Scientist: The target is a phosphate ABC transporter substrate-binding protein from Oxalobacteraceae.

Target sequence: MKKSITGLIISLSLCVIYNPVWADFVVVVNPKSPTTAISKDQIAQYFLGNTSTFTPIDLAEGSPIRVEFYKTITDKDPSQVRAIWSKLVFTGKAKPPKQFSSSDEVKKQVGSDINAIGYIEKAAVDSTVRVIYPAN

Starting minibinder: SDLKDELIKRFRKKVKKLKKLLKEAKRSGDEEALRRVRRLKEQMLEQLEFLREMYAVDPNKEFVEKLDELIKELKKIMSD

Here is the predicted structure of the unmutated complex.
């Protein structure tokens, strides 16, 4: 009665098969930014319209990690984010954030602007940006 | 939705006010007023084009079509 090892190996194989490659995100700032630590709640404020400290650099609606970013950071779905930004932009309380189609474009913007904050695929990280979230 | 209808209503009111301000600025020959009208036009275009891009993924095209009408109307204001 020793079927347990075979069943365990099959289960591990299924776990590997059901781990599709998807992009996890990281939050990045300019390497020269004086900011060394940032909370999840502060990131949420920047991407929901508080642009006084950092200028948010957003990904376009079709980007694979955008839904995950806003859900993880702000606990909001796309329609909630659109409603918040629609009101802020219409009332002039926030400038429309620039939106880009790729992590490469976001890196270019963040790398050229000391006040920029963006999010990119973790696999896209290089020396042109500095990861500020998650910490460590 | 109520937000979409309210946004269209308010932008239509803003465009009507901008046309009125343009007419007054032209009548008076006030160059500063003309520059202000141009700045307000460009600000509204930026806002409308941002909304259009955000809602481009919406399967119901009615709101985007109304935004496009407003953008077209606004581009005609002070067009050379």
């Amino acid at each position: 009665m020793k079927k347990s090892i075979t069943g365990l190996i099959i289960s591990l194989s299924l776990c590997v098969i059901y781990n599709p490659v998807w992009a996890d995100f990281v939050v990045v700032v300019n390497p020269k930014s004086p900011t060394t630590a940032i909370s999840k709640d502060q990131i949420a404020q920047y991407f929901l319209g508080n642009t006084s400290t950092f200028t948010p650099i957003d990904l376009a609606e079709g980007s694979p990690i955008r839904v995950e970013f806003y859900k993880t950071i702000t606990d909001k779905d796309p329609s909630q984010v659109r409603a918040i930004w629609s009101k802020l932009v219409f009332t002039g309380k926030a400038k429309p954030p620039k939106q880009f189609s790729s992590s490469d474009e976001v890196k270019k913007q963040v790398g050229s602007d000391i006040n920029a904050i963006g999010y990119i695929e973790k696999a896209a990280v290089d020396s042109t940006v500095r990861v500020i979230y998650p910490a460590n | 939705s109520d937000l979409k209808d309210e946004l269209i209503k308010r932008f239509r009111k803003k465009v009507k006010k901008l046309k009125k301000l343009l007419k007054e600025a032209k009548r008076s020959g006030d160059e500063e007023a003309l520059r202000r009208v141009r700045r307000l036009k460009e600000q509204m275009l930026e806002q409308l084009e941002f909304l259009r891009e955000m809602y481009a993924v919406d399967p119901n095209k009615e709101f985007v079509e109304k935004l496009d009408e407003l953008i077209k109307e606004l581009k005609k204001i002070m067009s050379d």

All structures and binding outcomes here are a model's predictions, computed rather than measured.

With the starting design as our template, what does Lys13Leu do in the binder's first helix?

Colleague: The mutant is about as likely to bind, by the model, so the template stays. Neither side chain makes steady contact with the target, which may be why trading a charge for a hydrophobic group matters so little.

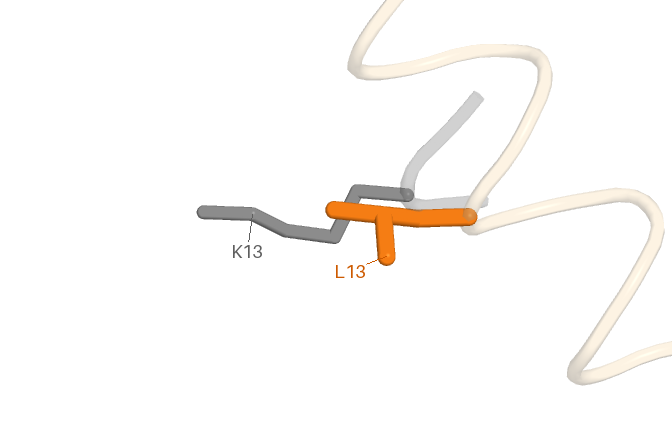
Lys13Leu, with the old side chain gray and the new one orange; target residues, blue in close-ups, are too distant to appear. These views use one predicted model apiece and draw its polar contacts as dashes; the text follows the consensus of the predictions, so the two can differ.

Scientist: What about Arg10Trp/Leu51Ser/Met54Asn?

Colleague: The model makes it far less likely to bind. In the template, Arg10 lies against the target's Phe90, while Leu51 and Met54 in the second helix cover the target's Ser86, Arg82 and Trp85. Small polar replacements could strip away that second helix's hydrophobic packing, but the mutant has no reliable placement to check this against.

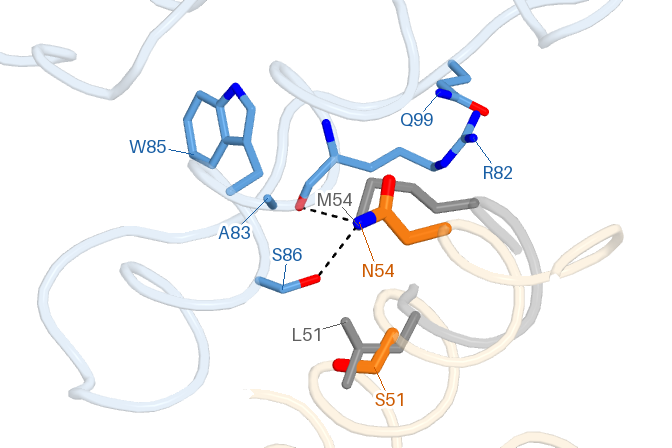
Met54Asn and Leu51Ser near the target's Arg82, Trp85 and Ser86.

Scientist: And Arg10Phe/Met54Phe/Tyr55Ile?

Colleague: Binding is predicted to be much less likely, with no dependable bound arrangement. The binder's Tyr55 normally rests on the target's Arg82 and hydrogen bonds to its Ser86. Isoleucine cannot make that bond, though either new phenylalanine could also contribute to the loss.

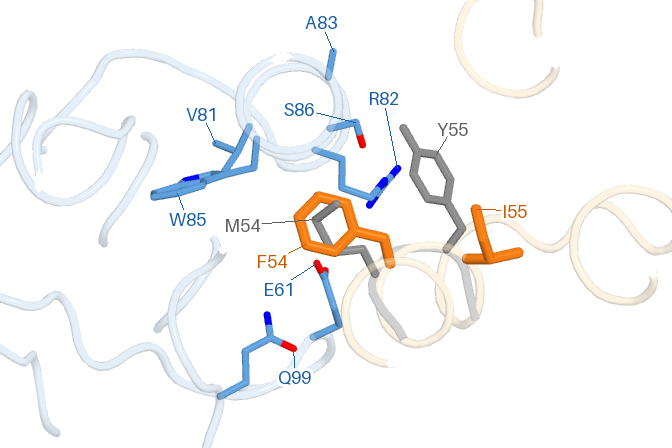
Met54Phe and Tyr55Ile beside the target's Arg82, Trp85 and Ser86.

Scientist: How does Phe11His/Met54Tyr/Tyr55His fare?

Colleague: It is far less likely to bind, and the model cannot settle where it sits. The binder's Phe11, which packs against the target's Phe90, becomes smaller and more polar. Meanwhile flexible Met54 becomes a rigid ring, and position 55 loses reach toward the target's Ser86. These effects can't be separated.

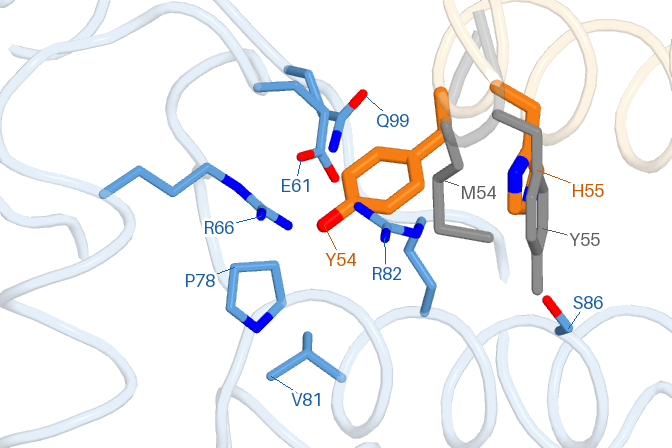
Met54Tyr and Tyr55His overlaid on the template's pose, near the target's Arg82 and Ser86.

Scientist: What happens with Leu3Phe/Leu51Glu/Met54Phe?

Colleague: The predicted chance of binding falls sharply, and the placement is uncertain. Leu3, in the first helix, had touched the target's Ala83 and Lys87. Besides adding two rings, this mutant puts a charge where Leu51 meets the target's Ser86, and burying an unpaired carboxylate is usually costly.

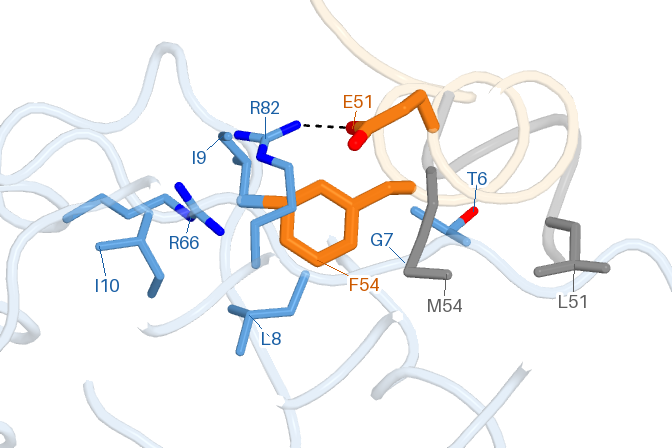
Met54Phe and Leu51Glu, with target residues including Ile9, Ile10, Arg66 and Arg82.

Scientist: What does Leu7Phe do alone?

Colleague: By the model, it is less likely to bind. Leu7 in the first helix nestles against the target's Phe90. Two aromatic rings can pair well, but no convincing complex emerges here, so I infer that leucine's size and shape suit the space better.

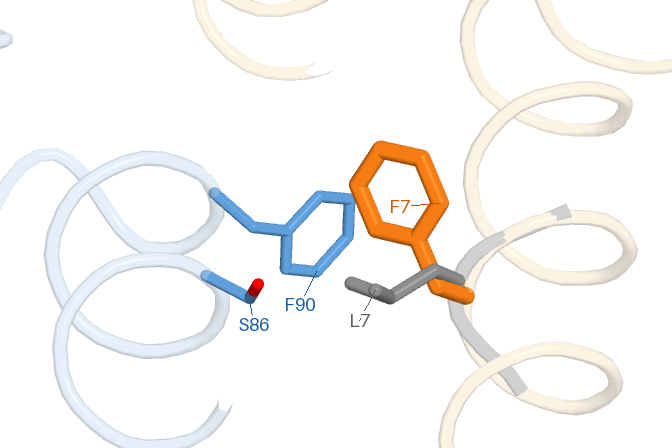
Leu7Phe superimposed on the template's pose, beside the target's Ser86 and Phe90.

Scientist: And Leu3Phe by itself?

Colleague: That mutant is less likely to bind, the model says. The ring keeps leucine's contact with the target's Lys87 but touches Ser86 instead of Ala83. Farther along, the binder's Lys14 stops packing against the target's Phe90, so the extra bulk may nudge the first helix.

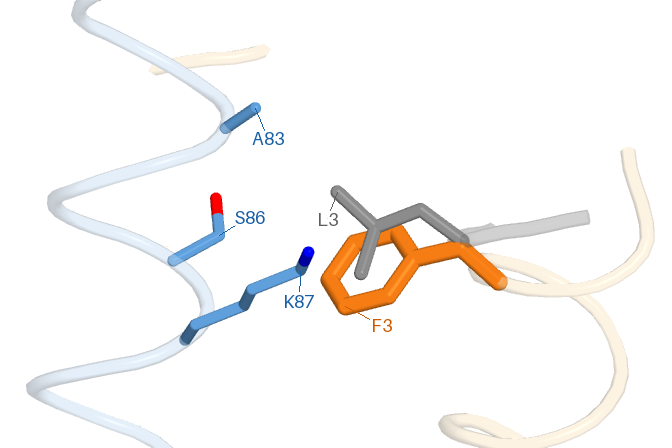
Leu3Phe with the target's Ala83, Ser86 and Lys87.

Scientist: What about Val57Ala, in the loop after the second helix?

Colleague: Binding becomes less likely in the prediction. Valine touches the target's Glu61, also in a loop, and alanine seems too short to maintain that contact. The binder's Lys14 also loses its hydrogen bond to the backbone of the target's Phe90.

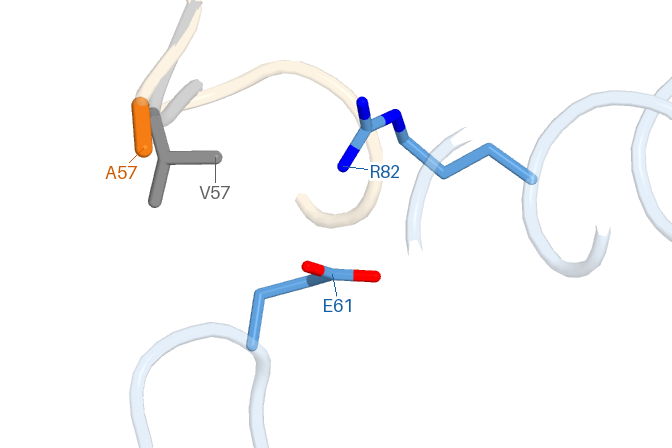
Val57Ala near the target's Glu61 and Arg82.

Scientist: How does Leu3Ala turn out?

Colleague: The model rates it less likely to bind and gives it no trustworthy position. A methyl group probably cannot span the target's Ala83 and Lys87 as leucine does. Since phenylalanine also loses ground, this spot appears to favor an intermediate size.

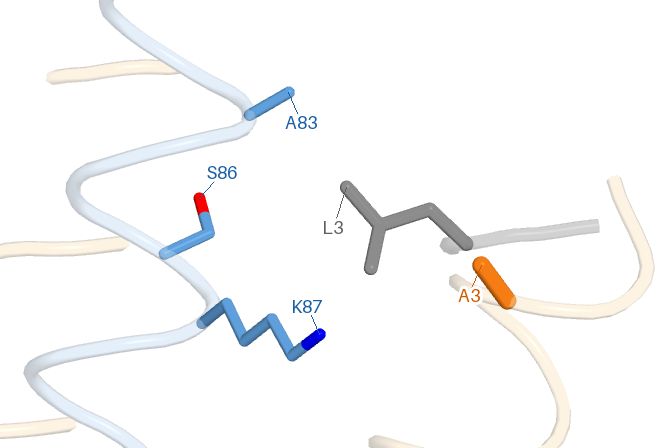
Leu3Ala facing the target's Ala83, Ser86 and Lys87.

Scientist: And Met54Trp?

Colleague: It is far less likely to bind, according to the model. Methionine's slender, flexible chain lies across the target's Arg82 and Trp85, where a rigid double ring may not fit. That is an inference, since the mutant's docking is unresolved, but this position alone can clearly cause a large drop.

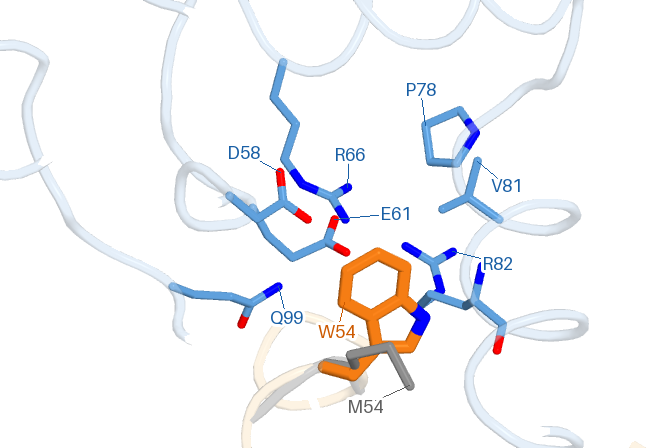
Met54Trp laid onto the template's pose, near the target's Glu61, Val81 and Arg82.

Scientist: What comes of Leu3Arg/Arg10Gln/Tyr55Leu?

Colleague: The model finds binding much less likely and reaches no firm arrangement. Arginine at position 3 brings positive charge toward the target's Lys87, glutamine shortens the side chain by its Phe90, and leucine lacks the hydroxyl that bonds to its Ser86. None can be singled out.

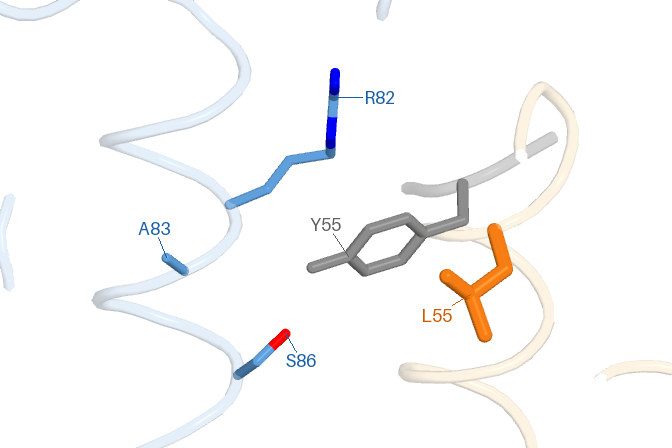
Tyr55Leu beside the target's Arg82, Ala83 and Ser86.

Scientist: What about Leu7Gly/Arg10Leu/Lys14Trp?

Colleague: This one is predicted to be far less likely to bind. All three original residues touch the target's Phe90, and Lys14 also hydrogen bonds to its backbone. Glycine removes a packing side chain and tryptophan replaces lysine's flexible amine, so that cluster plausibly comes apart, though the mutant's placement is too uncertain to show it.

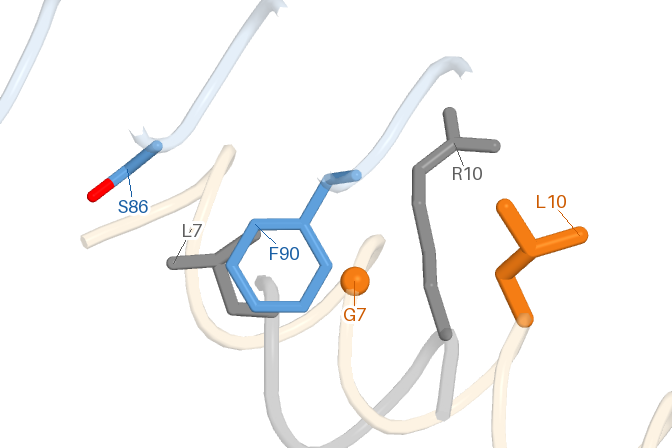
Leu7Gly and Arg10Leu near the target's Ser86 and Phe90.

Scientist: And Arg10Tyr/Glu53Ser/Tyr55Leu?

Colleague: Much less likely to bind, by the model, and without a credible docked position. The binder's Glu53 only grazes the target's Gln99. Losing Tyr55's hydrogen bond is a more obvious suspect, as is the new ring by the target's Phe90, but neither is isolated.

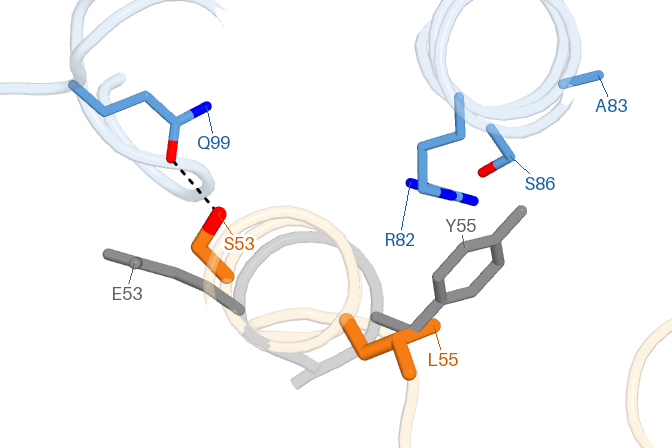
Tyr55Leu and Glu53Ser with the target's Arg82, Ser86 and Gln99.

Scientist: What does Gln47Tyr do in the second helix?

Colleague: It makes the design far less likely to bind in the model. Gln47 both packs against the target's Val89 and hydrogen bonds to its backbone. No clear complex is predicted with tyrosine, suggesting that a longer side chain with different bonding geometry cannot replace the amide.

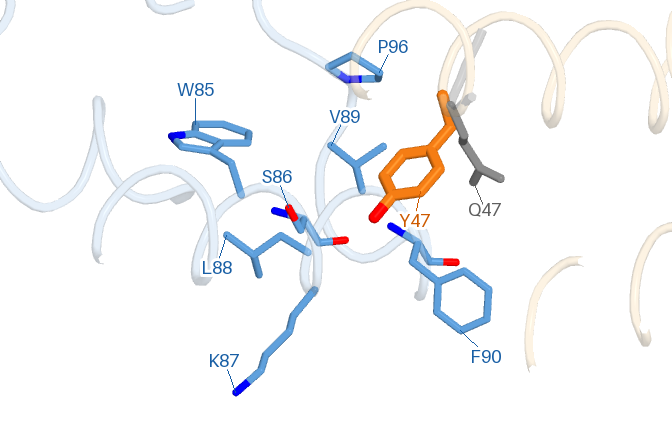
Gln47Tyr overlaid on the template's pose, near the target's Val89, Phe90 and Pro96.

Scientist: How about Val57Ile?

Colleague: The predicted likelihood of binding is essentially unchanged, so the template stands. Isoleucine keeps valine's contact with the target's Glu61. Given the alanine result, a branched side chain seems sufficient here, and an extra carbon adds little.

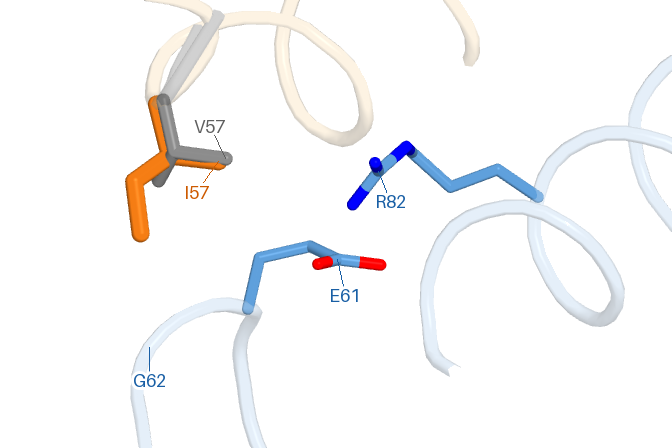
Val57Ile next to the target's Glu61, Gly62 and Arg82.

Scientist: What happens with Leu7Phe/Lys14Tyr/Met54Ile?

Colleague: The model judges it far less likely to bind and cannot place it with confidence. Leu7Phe is already unfavorable alone. Losing Lys14's amine by the target's Phe90, or putting branched isoleucine against its Arg82 and Trp85, may deepen the drop.

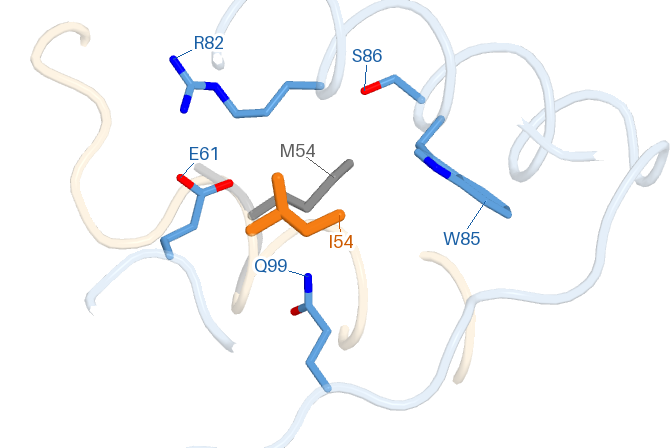
Met54Ile superimposed on the template's pose, beside the target's Arg82, Trp85 and Ser86.

Scientist: And Phe11Leu/Gln47Arg/Glu53Val?

Colleague: Binding is again much less likely by the model, with no settled complex. The binder loses both an aromatic partner for the target's Phe90 and the amide that bonds to its Val89. Arginine can donate hydrogen bonds but is longer and charged. That fits the Gln47Tyr result, although the other changes may matter too.

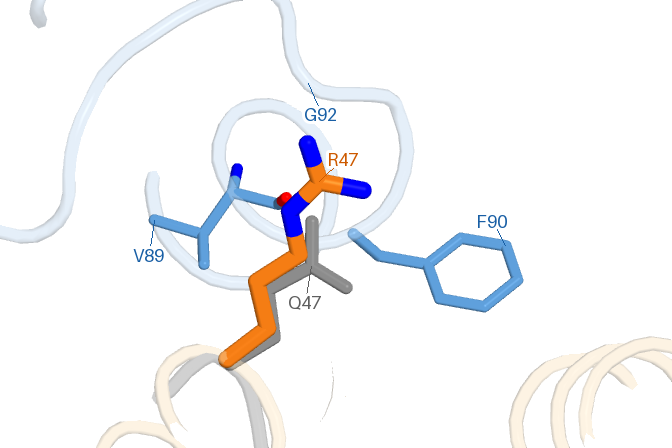
Gln47Arg near the target's Val89, Phe90 and Gly92.

Scientist: What does Phe11Tyr do?

Colleague: This mutant is more likely to bind, by the model, and becomes the template. Tyrosine preserves the ring's packing against the target's Phe90. Its hydroxyl makes no new bond with the target, and the binder's Lys14 even loses its bond to the Phe90 backbone, so the contacts don't explain the gain.

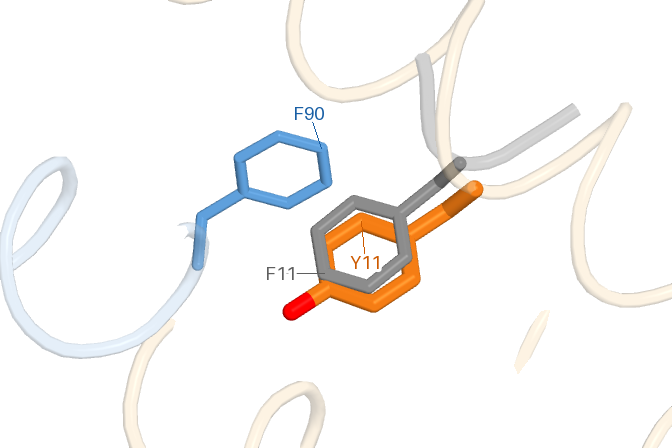
Phe11Tyr beside the target's Phe90.

Scientist: With Tyr11 in place, what about Arg10Gly/Phe50Thr/Lys61Glu?

Colleague: The model makes it far more likely to bind, and all three changes are carried forward. Gly10 only brushes the target's Phe90, which arginine had packed against. In the second helix, Thr50 keeps phenylalanine's contacts with the target's Val89 and Pro96 but gives up Trp85 and Pro97. The binder's loop position 61 has no steady target contact before or after.

Elsewhere, the binder's Lys14 regains its backbone hydrogen bond, Leu51 reaches the target's Val89, and Glu46 trades contact with the target's Pro96 for a salt bridge to Lys95. Smaller side chains may let the helices seat better, but no single change can take the credit.

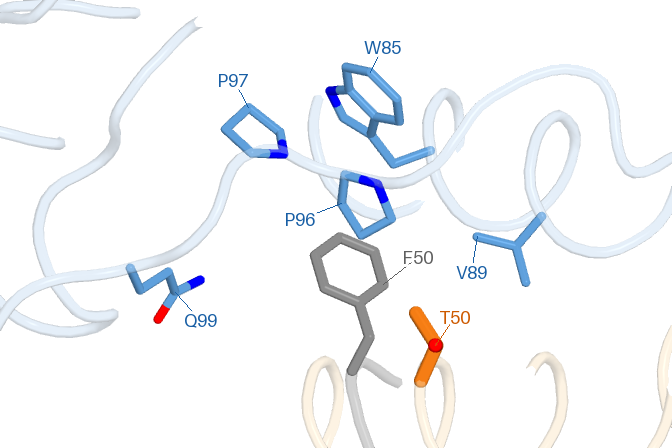
Phe50Thr with the target's Trp85, Val89, Pro96 and Pro97.

Scientist: Which design is best overall?

Colleague: The one carrying Arg10Gly/Phe11Tyr/Phe50Thr/Lys61Glu. It has a confidently modelled interface and is predicted to be far more likely to bind than the start.

Its sequence is: SDLKDELIKGYRKKVKKLKKLLKEAKRSGDEEALRRVRRLKEQMLEQLETLREMYAVDPNEEFVEKLDELIKELKKIMSD

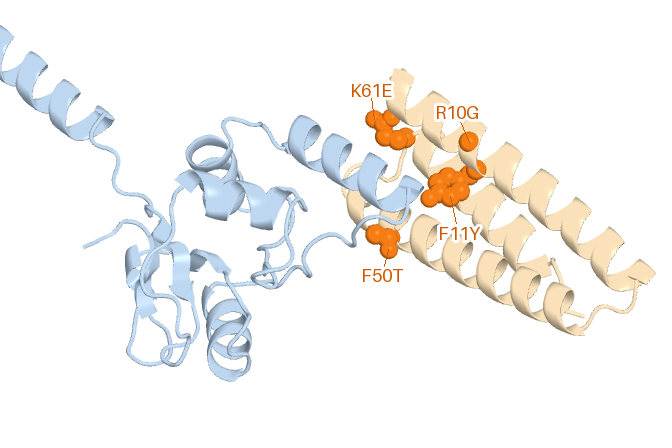
The final complex, with the target pale blue, the binder pale orange and side chains that differ from the start as orange spheres.

Scientist: So what does this target want from a binder?

Colleague: The predictions favor close packing along the target's helical stretch from Arg82 to Phe90. On the binder's first helix, that means medium-sized leucines at 3 and 7, tyrosine at 11 against the target's Phe90, and Lys14 within reach of that residue's backbone.

On the second helix, they favor Gln47's amide for the target's Val89 backbone and flexible Met54 across its Arg82 and Trp85. Leu51 supplies hydrophobic packing and Tyr55 a hydrogen bond to the target's Ser86, though neither is changed alone. At the edges, the best design pairs Glu46 with the target's Lys95, and valine or isoleucine suits position 57. Small residues at 10 and 50 are favored as a set with the binder's Glu61.

The predictions argue against shrinking positions 3 or 57 to alanine, and against rings at 3, 7, 47 or 54, where added bulk makes binding less likely.